# Reshaping a minibinder for RsbS

Our target is the bacterial RsbT antagonist protein RsbS.

Target sequence: MMTSESISVIRIHDVLLVTMPPDPDDTSVTILQEKVLNAMERYRVKGLVLDISAVQTMDSFFARVVAETAQMVVLMGGKTVIAGMQPSVAITATQLGLTLGGALTALNADLALDMISDIFQRGR

Starting binder: MSKEEEKEAAIKYLKTFGDLKEYVESKNLSKEEVKEKYKDEFSELHSGFKDFFSEDEIIEIILGN

Predicted starting complex, target first:
Amino acid sequence: MMTSESISVIRIHDVLLVTMPPDPDDTSVTILQEKVLNAMERYRVKGLVLDISAVQTMDSFFARVVAETAQMVVLMGGKTVIAGMQPSVAITATQLGLTLGGALTALNADLALDMISDIFQRGR
Amino acid sequence: MSKEEEKEAAIKYLKTFGDLKEYVESKNLSKEEVKEKYKDEFSELHSGFKDFFSEDEIIEIILGN
Repeated sequence: MMTSESISVIRIHDVLLVTMPPDPDDTSVTILQEKVLNAMERYRVKGLVLDISAVQTMDSFFARVVAETAQMVVLMGGKTVIAGMQPSVAITATQLGLTLGGALTALNADLALDMISDIFQRGR
Repeated sequence: MSKEEEKEAAIKYLKTFGDLKEYVESKNLSKEEVKEKYKDEFSELHSGFKDFFSEDEIIEIILGN
């Protein structure tokens, strides 16, 4: 557990805000998935905002874990919003993850939080 | 990968902002108000996709039909 301090996990009402470090390694990515799923179950949160604005490169493993995490959130009845994805990362993620597990995307984390809060207020 | 393949991937990614359209409509924001409110974010997207799209084209892909 080398990078737990570099991954920020904050609960905001029914949403989990997770901020990725610039250079997540495979261990950090695996720990992220476990942290997210455990926290969502424990706190019964329905929303996940994954802020990857600091991430400059994405490999196939990272993209797959993000897509799998988003799919698991959907199966739990929730929503995932991926925020701040840089264009170069986005092209790679799209080619590797197709739909990113059904996740929504947002221009930044603040917008993602507003969007997901609005969706839950509208009964989605 | 070819330029055509990159462009197709970019379009696919930009289409993932679909719920932004619904959010904007729920706040009764015009396309021009959204363009101004998130101008820095749209400018950043444009800088990354400038080989394929103008800024207005990006906004139309995200907020269009």

None of these binders has been made or tested, so every structure and outcome here is a prediction.

## 1. Tyr13Leu

We begin with Tyr13Leu in the binder's first helix, and it scores below the starting design, our incumbent. The tyrosine lies against target Met85 and Ala90 and hydrogen-bonds to the Met85 backbone. With leucine, the binder cannot be placed reliably, perhaps because it misses the ring's reach, the hydroxyl, or both.

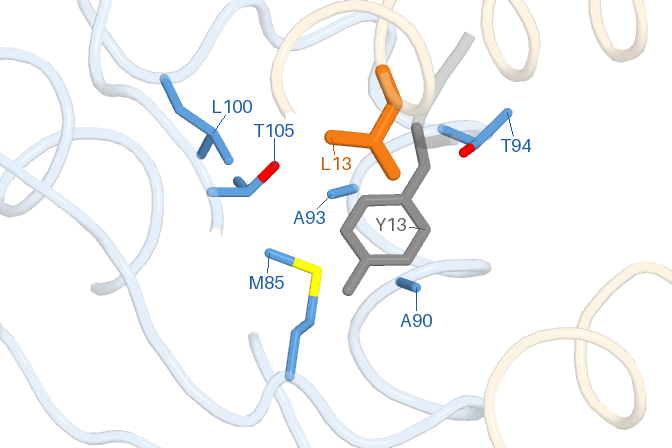
Tyr13Leu, with the old side chain in gray, the new one in orange, and target residues including Met85 and Ala90 in blue. Each close-up shows one of several predicted models, with close polar atoms joined by dashes; some don't hold up in repeat predictions, and the text doesn't count them.

## 2. Glu6Trp + Tyr23Asn + Glu41Tyr

Glu6Trp + Tyr23Asn + Glu41Tyr is predicted to be harmful. In the incumbent, Glu6 grazes target Ile91, Tyr23 covers the target helix from Leu111 to Asp118, and Glu41 hydrogen-bonds to target Asn108. The variant has no dependable pose, so we cannot tell which change matters.

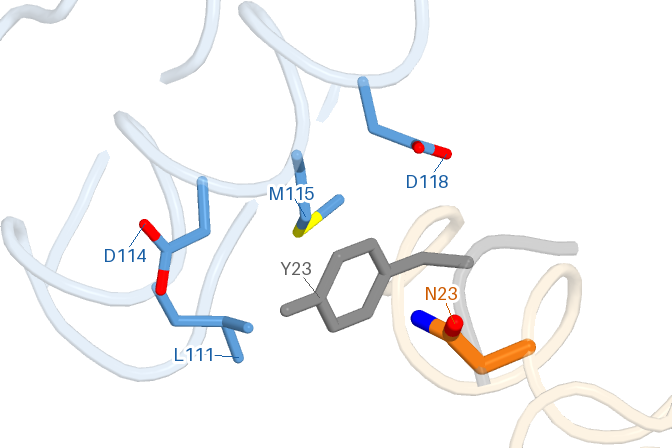
Tyr23Asn, superimposed on the incumbent's pose beside target Leu111, Asp114, Met115 and Asp118.

## 3. Lys15Arg

Lys15Arg is predicted to be neutral, and the incumbent stays. Neither side chain keeps a contact with the target, so exchanging one positive charge for another plausibly goes unnoticed.

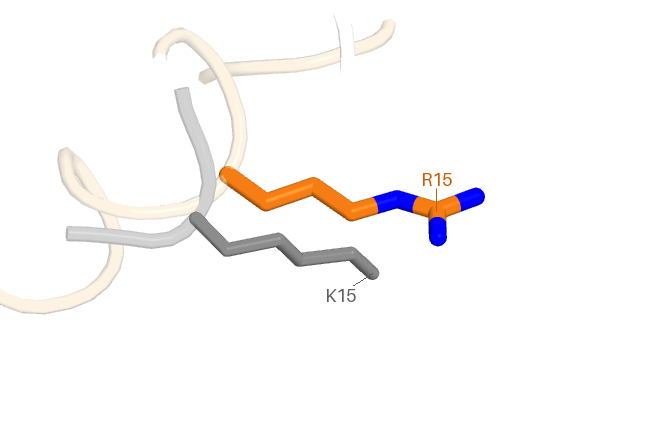
Lys15Arg, with no target residue near enough to draw.

## 4. Tyr23Phe + Tyr38Phe + Glu44Lys

Tyr23Phe + Tyr38Phe + Glu44Lys scores about level with the incumbent and is not kept. Of the tyrosine's four target partners, Phe23 retains only Leu111. Phe38 still meets target Leu107 and Leu111, and position 44 remains peripheral. Elsewhere, binder Asp19 gains target Met115, while Lys12 loses target Thr94 and Lys27 its salt bridge to target Asp118. Neither hydroxyl seems essential while the rings remain.

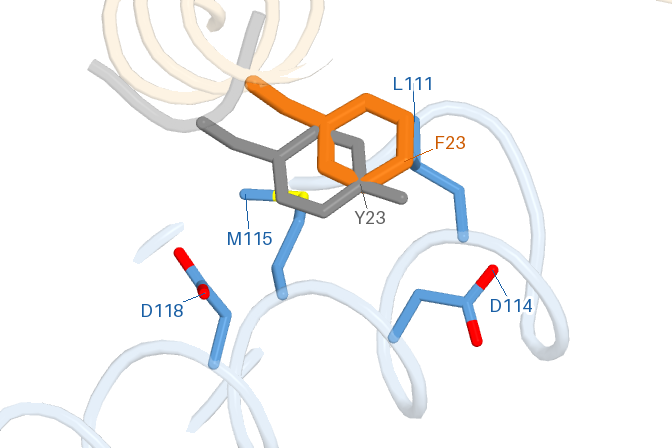
Tyr23Phe beside target Leu111, Asp114, Met115 and Asp118.

## 5. Ser26Arg + Leu45Met + Asp51Glu

With Ser26Arg + Leu45Met + Asp51Glu, the modelled interface improves, giving us a new incumbent. Serine hardly reaches the target, whereas the long, positive arginine forms a salt bridge with target Asp118 and rests against target Arg122, despite their like charges. Met45 only brushes the surface, and Glu51 has no lasting contact. Arginine is the likeliest contributor, though it is not tested alone.

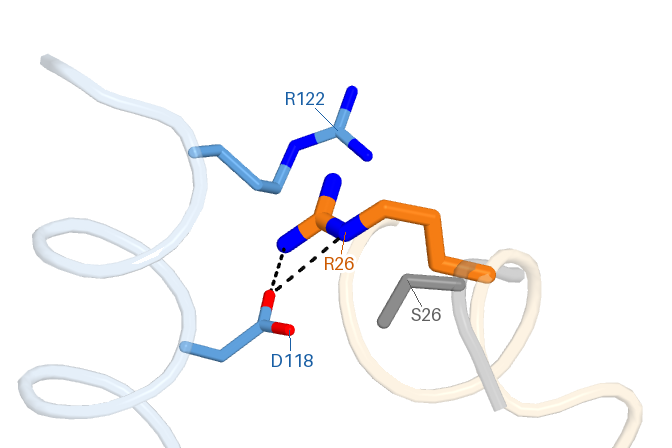
Ser26Arg with target Asp118 and Arg122.

## 6. Phe17Asn + Glu41Lys + Phe49Met

Phe17Asn + Glu41Lys + Phe49Met scores far below that incumbent. Consider what it replaces: Phe17 against target Thr105, Ala106 and Leu107, Glu41 bonded to target Asn108, and Phe49 over target Pro87 and Ile91. No trustworthy pose emerges, but removing two aromatic rings probably costs much of the nonpolar packing, and the charge reversal may add to that.

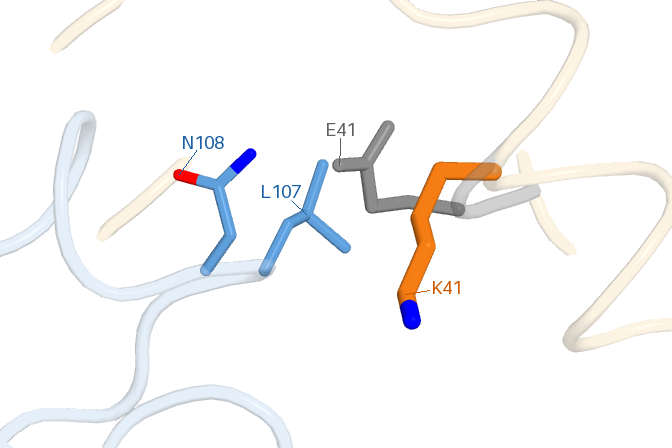
Glu41Lys, superimposed on the incumbent's pose near target Leu107 and Asn108.

## 7. Tyr38Gln + Glu44Asp + Gly48Ser

In the binder's second helix, Tyr38Gln + Glu44Asp + Gly48Ser is predicted to be strongly deleterious. The incumbent's Tyr38 covers target Leu107 and Leu111, while Glu44 and Gly48 merely skim target Pro87. Polar glutamine would be a poor cover for two leucines, although with the variant's placement uncertain, this remains an inference.

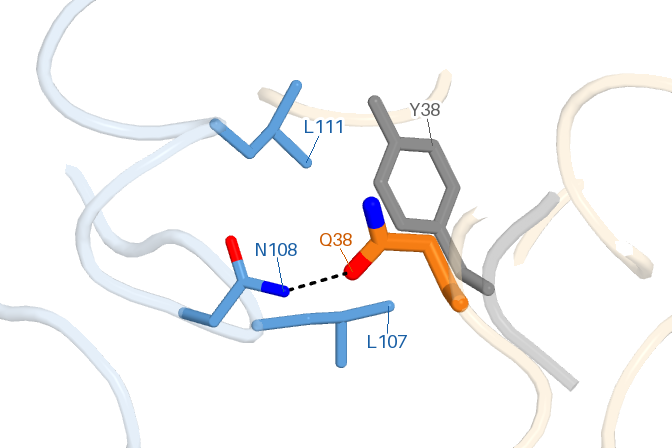
Tyr38Gln with target Leu107, Asn108 and Leu111.

## 8. Ala10Leu + Tyr38Asp + Glu41Asp

The modelled interface deteriorates sharply with Ala10Leu + Tyr38Asp + Glu41Asp. New contacts do appear: Leu10 reaches target Pro87 and Ile91, Asp38 takes over the hydrogen bond to target Asn108 from position 41, and binder Lys37 meets target Leu111 and Asp114. But binder positions 20, 23 and 38 all leave target Leu111, and Phe49 leaves target Ile91. The additions apparently cannot replace the original hydrophobic packing.

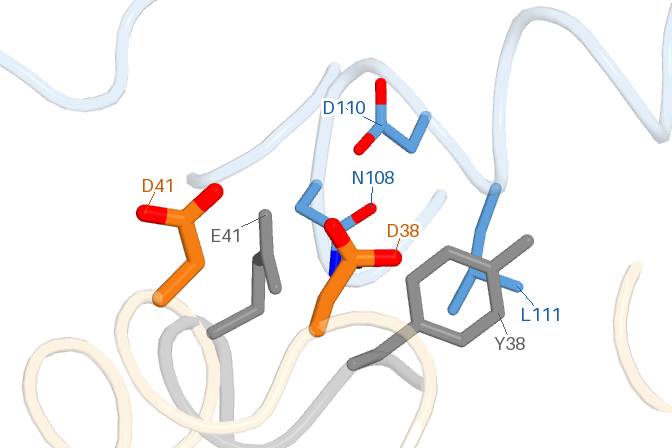
Tyr38Asp + Glu41Asp near target Asn108, Asp110 and Leu111, with the old binder superimposed on the new pose.

## 9. Lys12Glu + Thr16Ser + Arg26Ser

Lys12Glu + Thr16Ser + Arg26Ser scores below the incumbent. Glu12 still touches target Thr94, and Ser16 preserves the hydrogen bond to target Thr105. The visible loss is at binder position 26, where serine gives up the salt bridge to target Asp118 and the contact with Arg122. That supports a role for the arginine without isolating it.

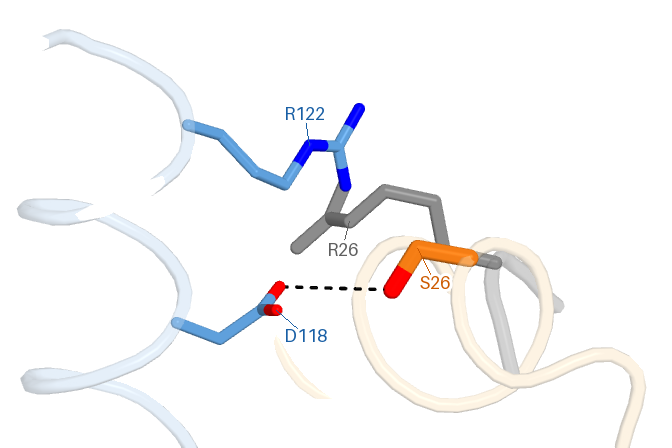
Arg26Ser beside target Asp118 and Arg122.

## 10. Glu41Asp

On its own, Glu41Asp is predicted to be harmless, and the incumbent stands. The shorter acid still touches target Leu107 and hydrogen-bonds to Asn108. This suggests that the trouble in variant 8 involves its other mutations.

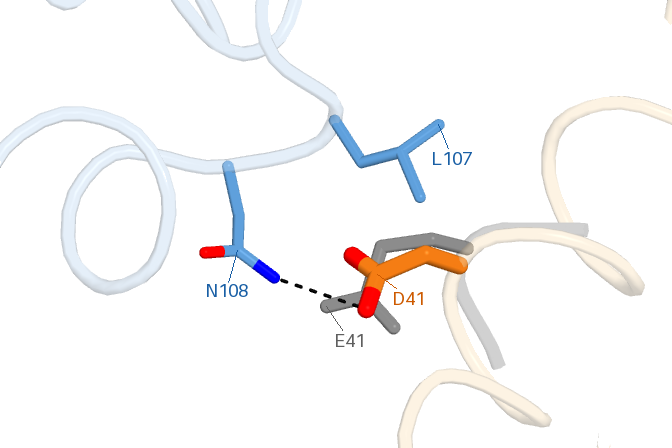
Glu41Asp with target Leu107 and Asn108.

## 11. Ala9Leu + Arg26Ser + Gly48Tyr

Ala9Leu + Arg26Ser + Gly48Tyr is predicted to be very harmful. Leu9 adds target Gln95 to alanine's contacts, Tyr48 reaches target Pro87 and Ser88, and binder Tyr13 also picks up Pro87. Against that, position 26 loses its salt bridge to target Asp118, and binder Thr16 its hydrogen bond to target Thr105. Those losses may outweigh the new packing, or the added bulk may itself fit badly.

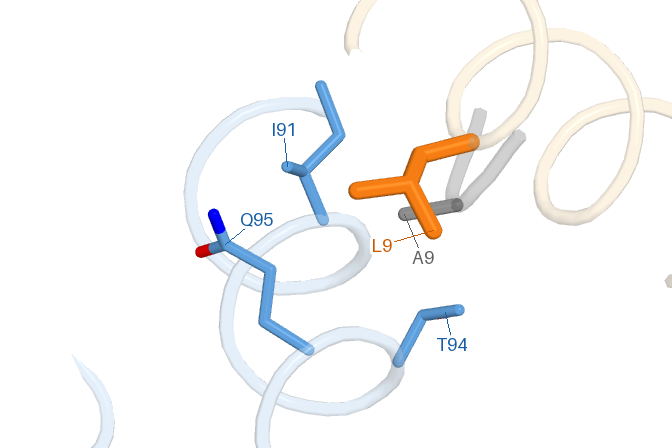
Ala9Leu with target Ile91, Thr94 and Gln95.

## 12. Gly48Tyr

Now take Gly48Tyr alone: it scores below the incumbent. The ring contacts target Pro87, Ser88 and Ile91, and binder Tyr13 again gains Pro87, but Lys12 lets go of target Thr94. A large side chain here may nudge the binder out of position. Notice that the drop is smaller than in variant 11, so tyrosine probably explains only part of that result.

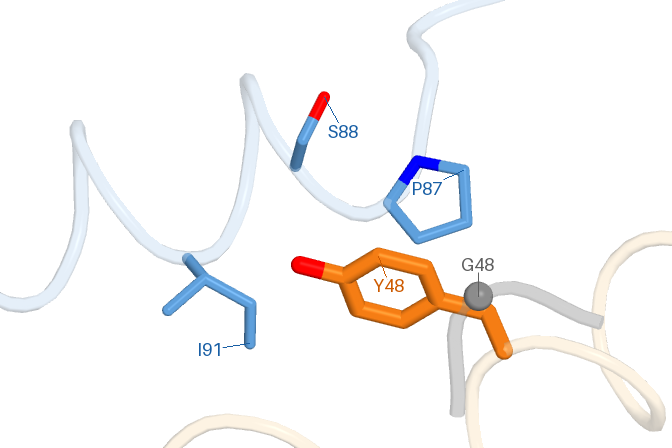
Gly48Tyr beside target Pro87, Ser88 and Ile91.

## 13. Tyr13Met

With Tyr13Met, the modelled interface deteriorates badly. In this incumbent the tyrosine spans target Met85, Ala90 and Thr105. Methionine keeps only Ala90, and binder Ala9 also loses target Ile91. Recall the leucine in variant 1: being hydrophobic seems insufficient here, and the site probably needs a broad, rigid ring.

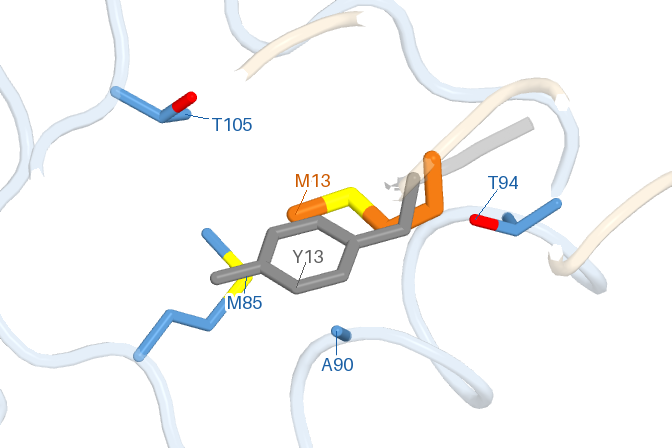
Tyr13Met among target Met85, Ala90, Thr94 and Thr105.

## 14. Ala9Leu + Asn28Gly + Glu41Asp

Ala9Leu + Asn28Gly + Glu41Asp is predicted to be beneficial, and all three mutations carry forward. Leu9 extends along the target helix from Ile91 and Thr94 to Gln95. Asp41, neutral by itself, keeps its contacts, and Gly28 sits in a binder loop with no steady target partner. Leucine may bury more surface, a benefit its companions could mask in variant 11, or glycine may ease the turn.

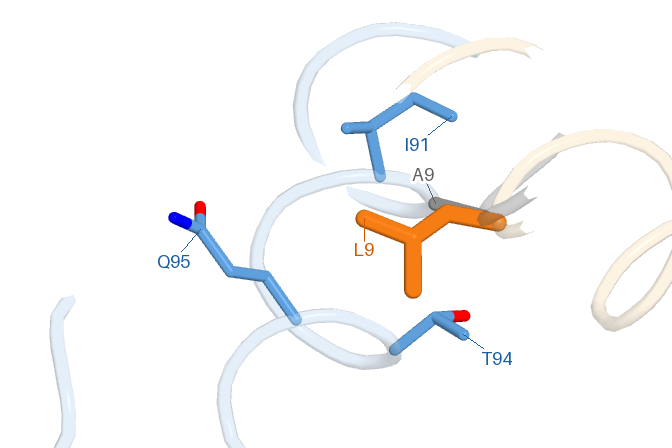
Ala9Leu beside target Ile91, Thr94 and Gln95.

## 15. Phe17Met + Leu20Met + Phe42Leu

Phe17Met + Leu20Met + Phe42Leu scores far below the new incumbent. Met17 loses target Thr105, while Met20 and Leu42 keep their predecessors' partners. Binder Met45 gains target Leu107 as Tyr38 loses it, and Lys27 loses its bridge to target Asp118. These shifts look modest for so large a fall. Perhaps the phenylalanines also brace the binder's helices.

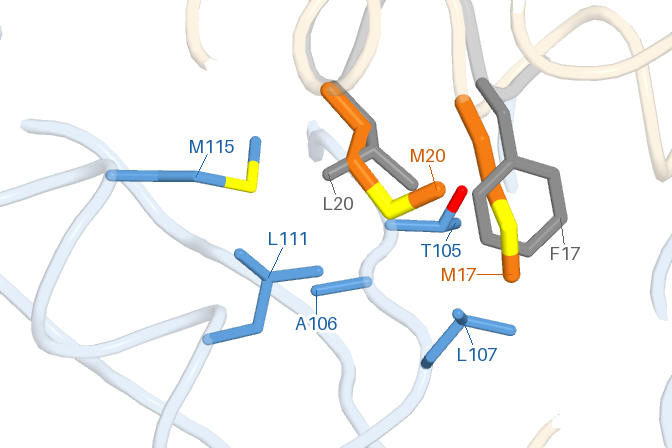
Phe17Met + Leu20Met with target Thr105, Ala106, Leu107, Leu111 and Met115.

## 16. Leu20Val

Leu20Val scores above the incumbent and replaces it. The side chain keeps target Leu111 and trades Leu107 for Met115. Because this is a single mutation, we can credit the valine, whose compact, branched shape may let the binder settle more comfortably against the target helix.

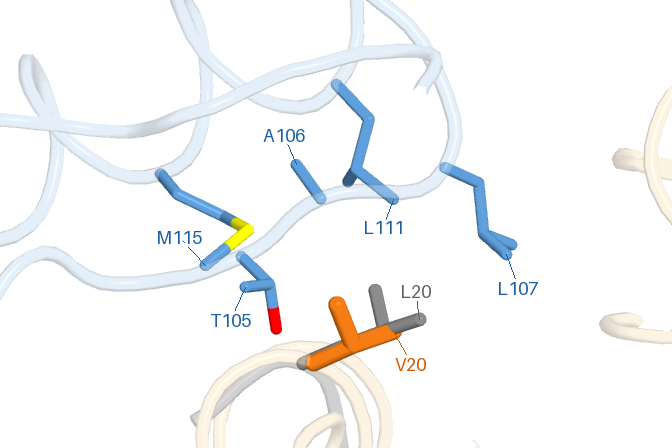
Leu20Val among target residues including Leu107, Leu111 and Met115.

## 17. Ser43Lys

Ser43Lys is predicted to be helpful and joins the incumbent. Neither residue holds a target contact, so the contacts offer no explanation. Lysine generally suits a helix better than serine does, which might steady the binder's second helix.

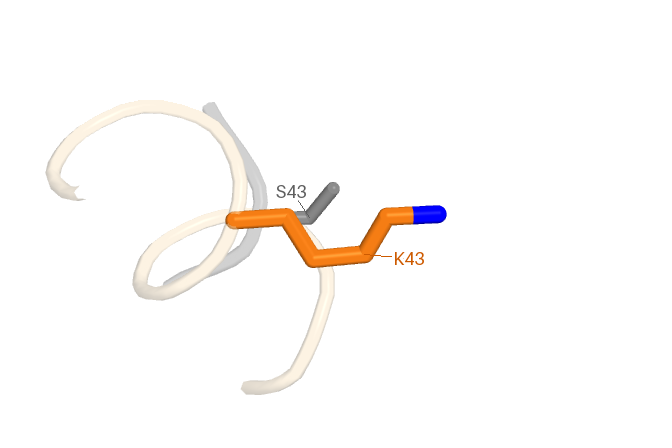
Ser43Lys, with no target residue within drawing distance.

## 18. Tyr13Met

In this updated binder, Tyr13Met is predicted to be severely deleterious. Methionine again keeps target Ala90 and loses Met85. Farther away, binder Val20 loses a contact it now has with target Ala106, and Met45 parts from target Leu107. The tyrosine thus appears to help seat the whole binder.

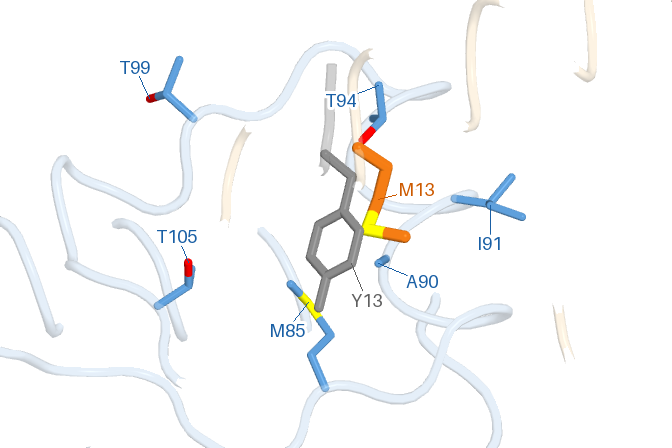
Tyr13Met with target residues including Met85, Ala90 and Thr105.

## 19. Val20Leu + Arg26Lys + Lys27Tyr

Val20Leu + Arg26Lys + Lys27Tyr scores far below the incumbent. Leu20 holds target Leu111 but loses Ala106 and Met115. Lys26 keeps the salt bridge to target Asp118 without touching Arg122, and Tyr27 offers that aspartate a hydrogen bond in place of a second salt bridge. Undoing the valine probably contributes, as may the weaker charge pairing.

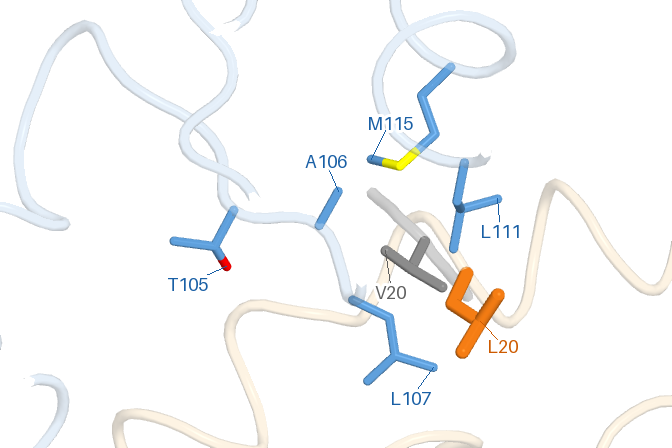
Val20Leu beside target residues including Ala106, Leu111 and Met115.

## What RsbS asks of a binder

Our best design is variant 17, which carries Ala9Leu + Leu20Val + Ser26Arg + Asn28Gly + Glu41Asp + Ser43Lys + Leu45Met + Asp51Glu. It scores far above the start, and its interface is predicted with confidence.

Final binder: MSKEEEKELAIKYLKTFGDVKEYVERKGLSKEEVKEKYKDDFKEMHSGFKEFFSEDEIIEIILGN

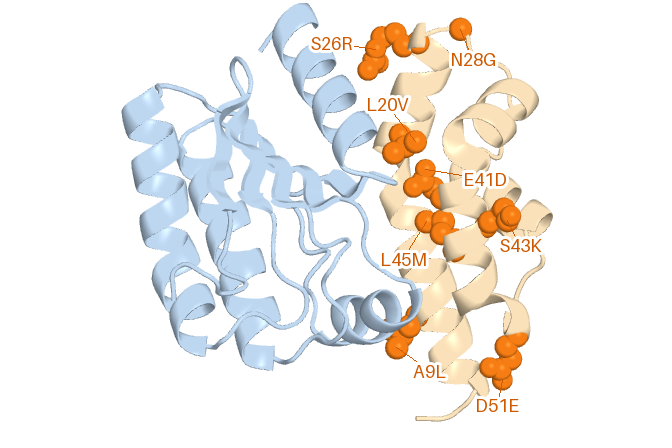
The final complex, with the target in pale blue, the binder in pale orange and the mutated side chains as orange spheres.

The predictions favor a hydrophobic face built around aromatic rings. The clearest case is binder Tyr13, against target Met85 and Ala90. Combined mutations also point to rings at binder positions 17, 23, 38 and 42, around target Leu107 and Leu111, and at 49, over target Pro87 and Ile91. Among the rings, valine is preferred to leucine at 20, and leucine at 9 may help cover target Ile91 through Gln95.

Around that face, the models favor positive side chains at binder positions 26 and 27, paired with target Asp118. They retain a hydroxyl at 16 for target Thr105, and accept either acid at 41 for target Asn108.

They argue against leucine or methionine at binder position 13, small polar replacements for the other rings, and a bulky tyrosine at 48, where extra contacts come with a poorer predicted interface.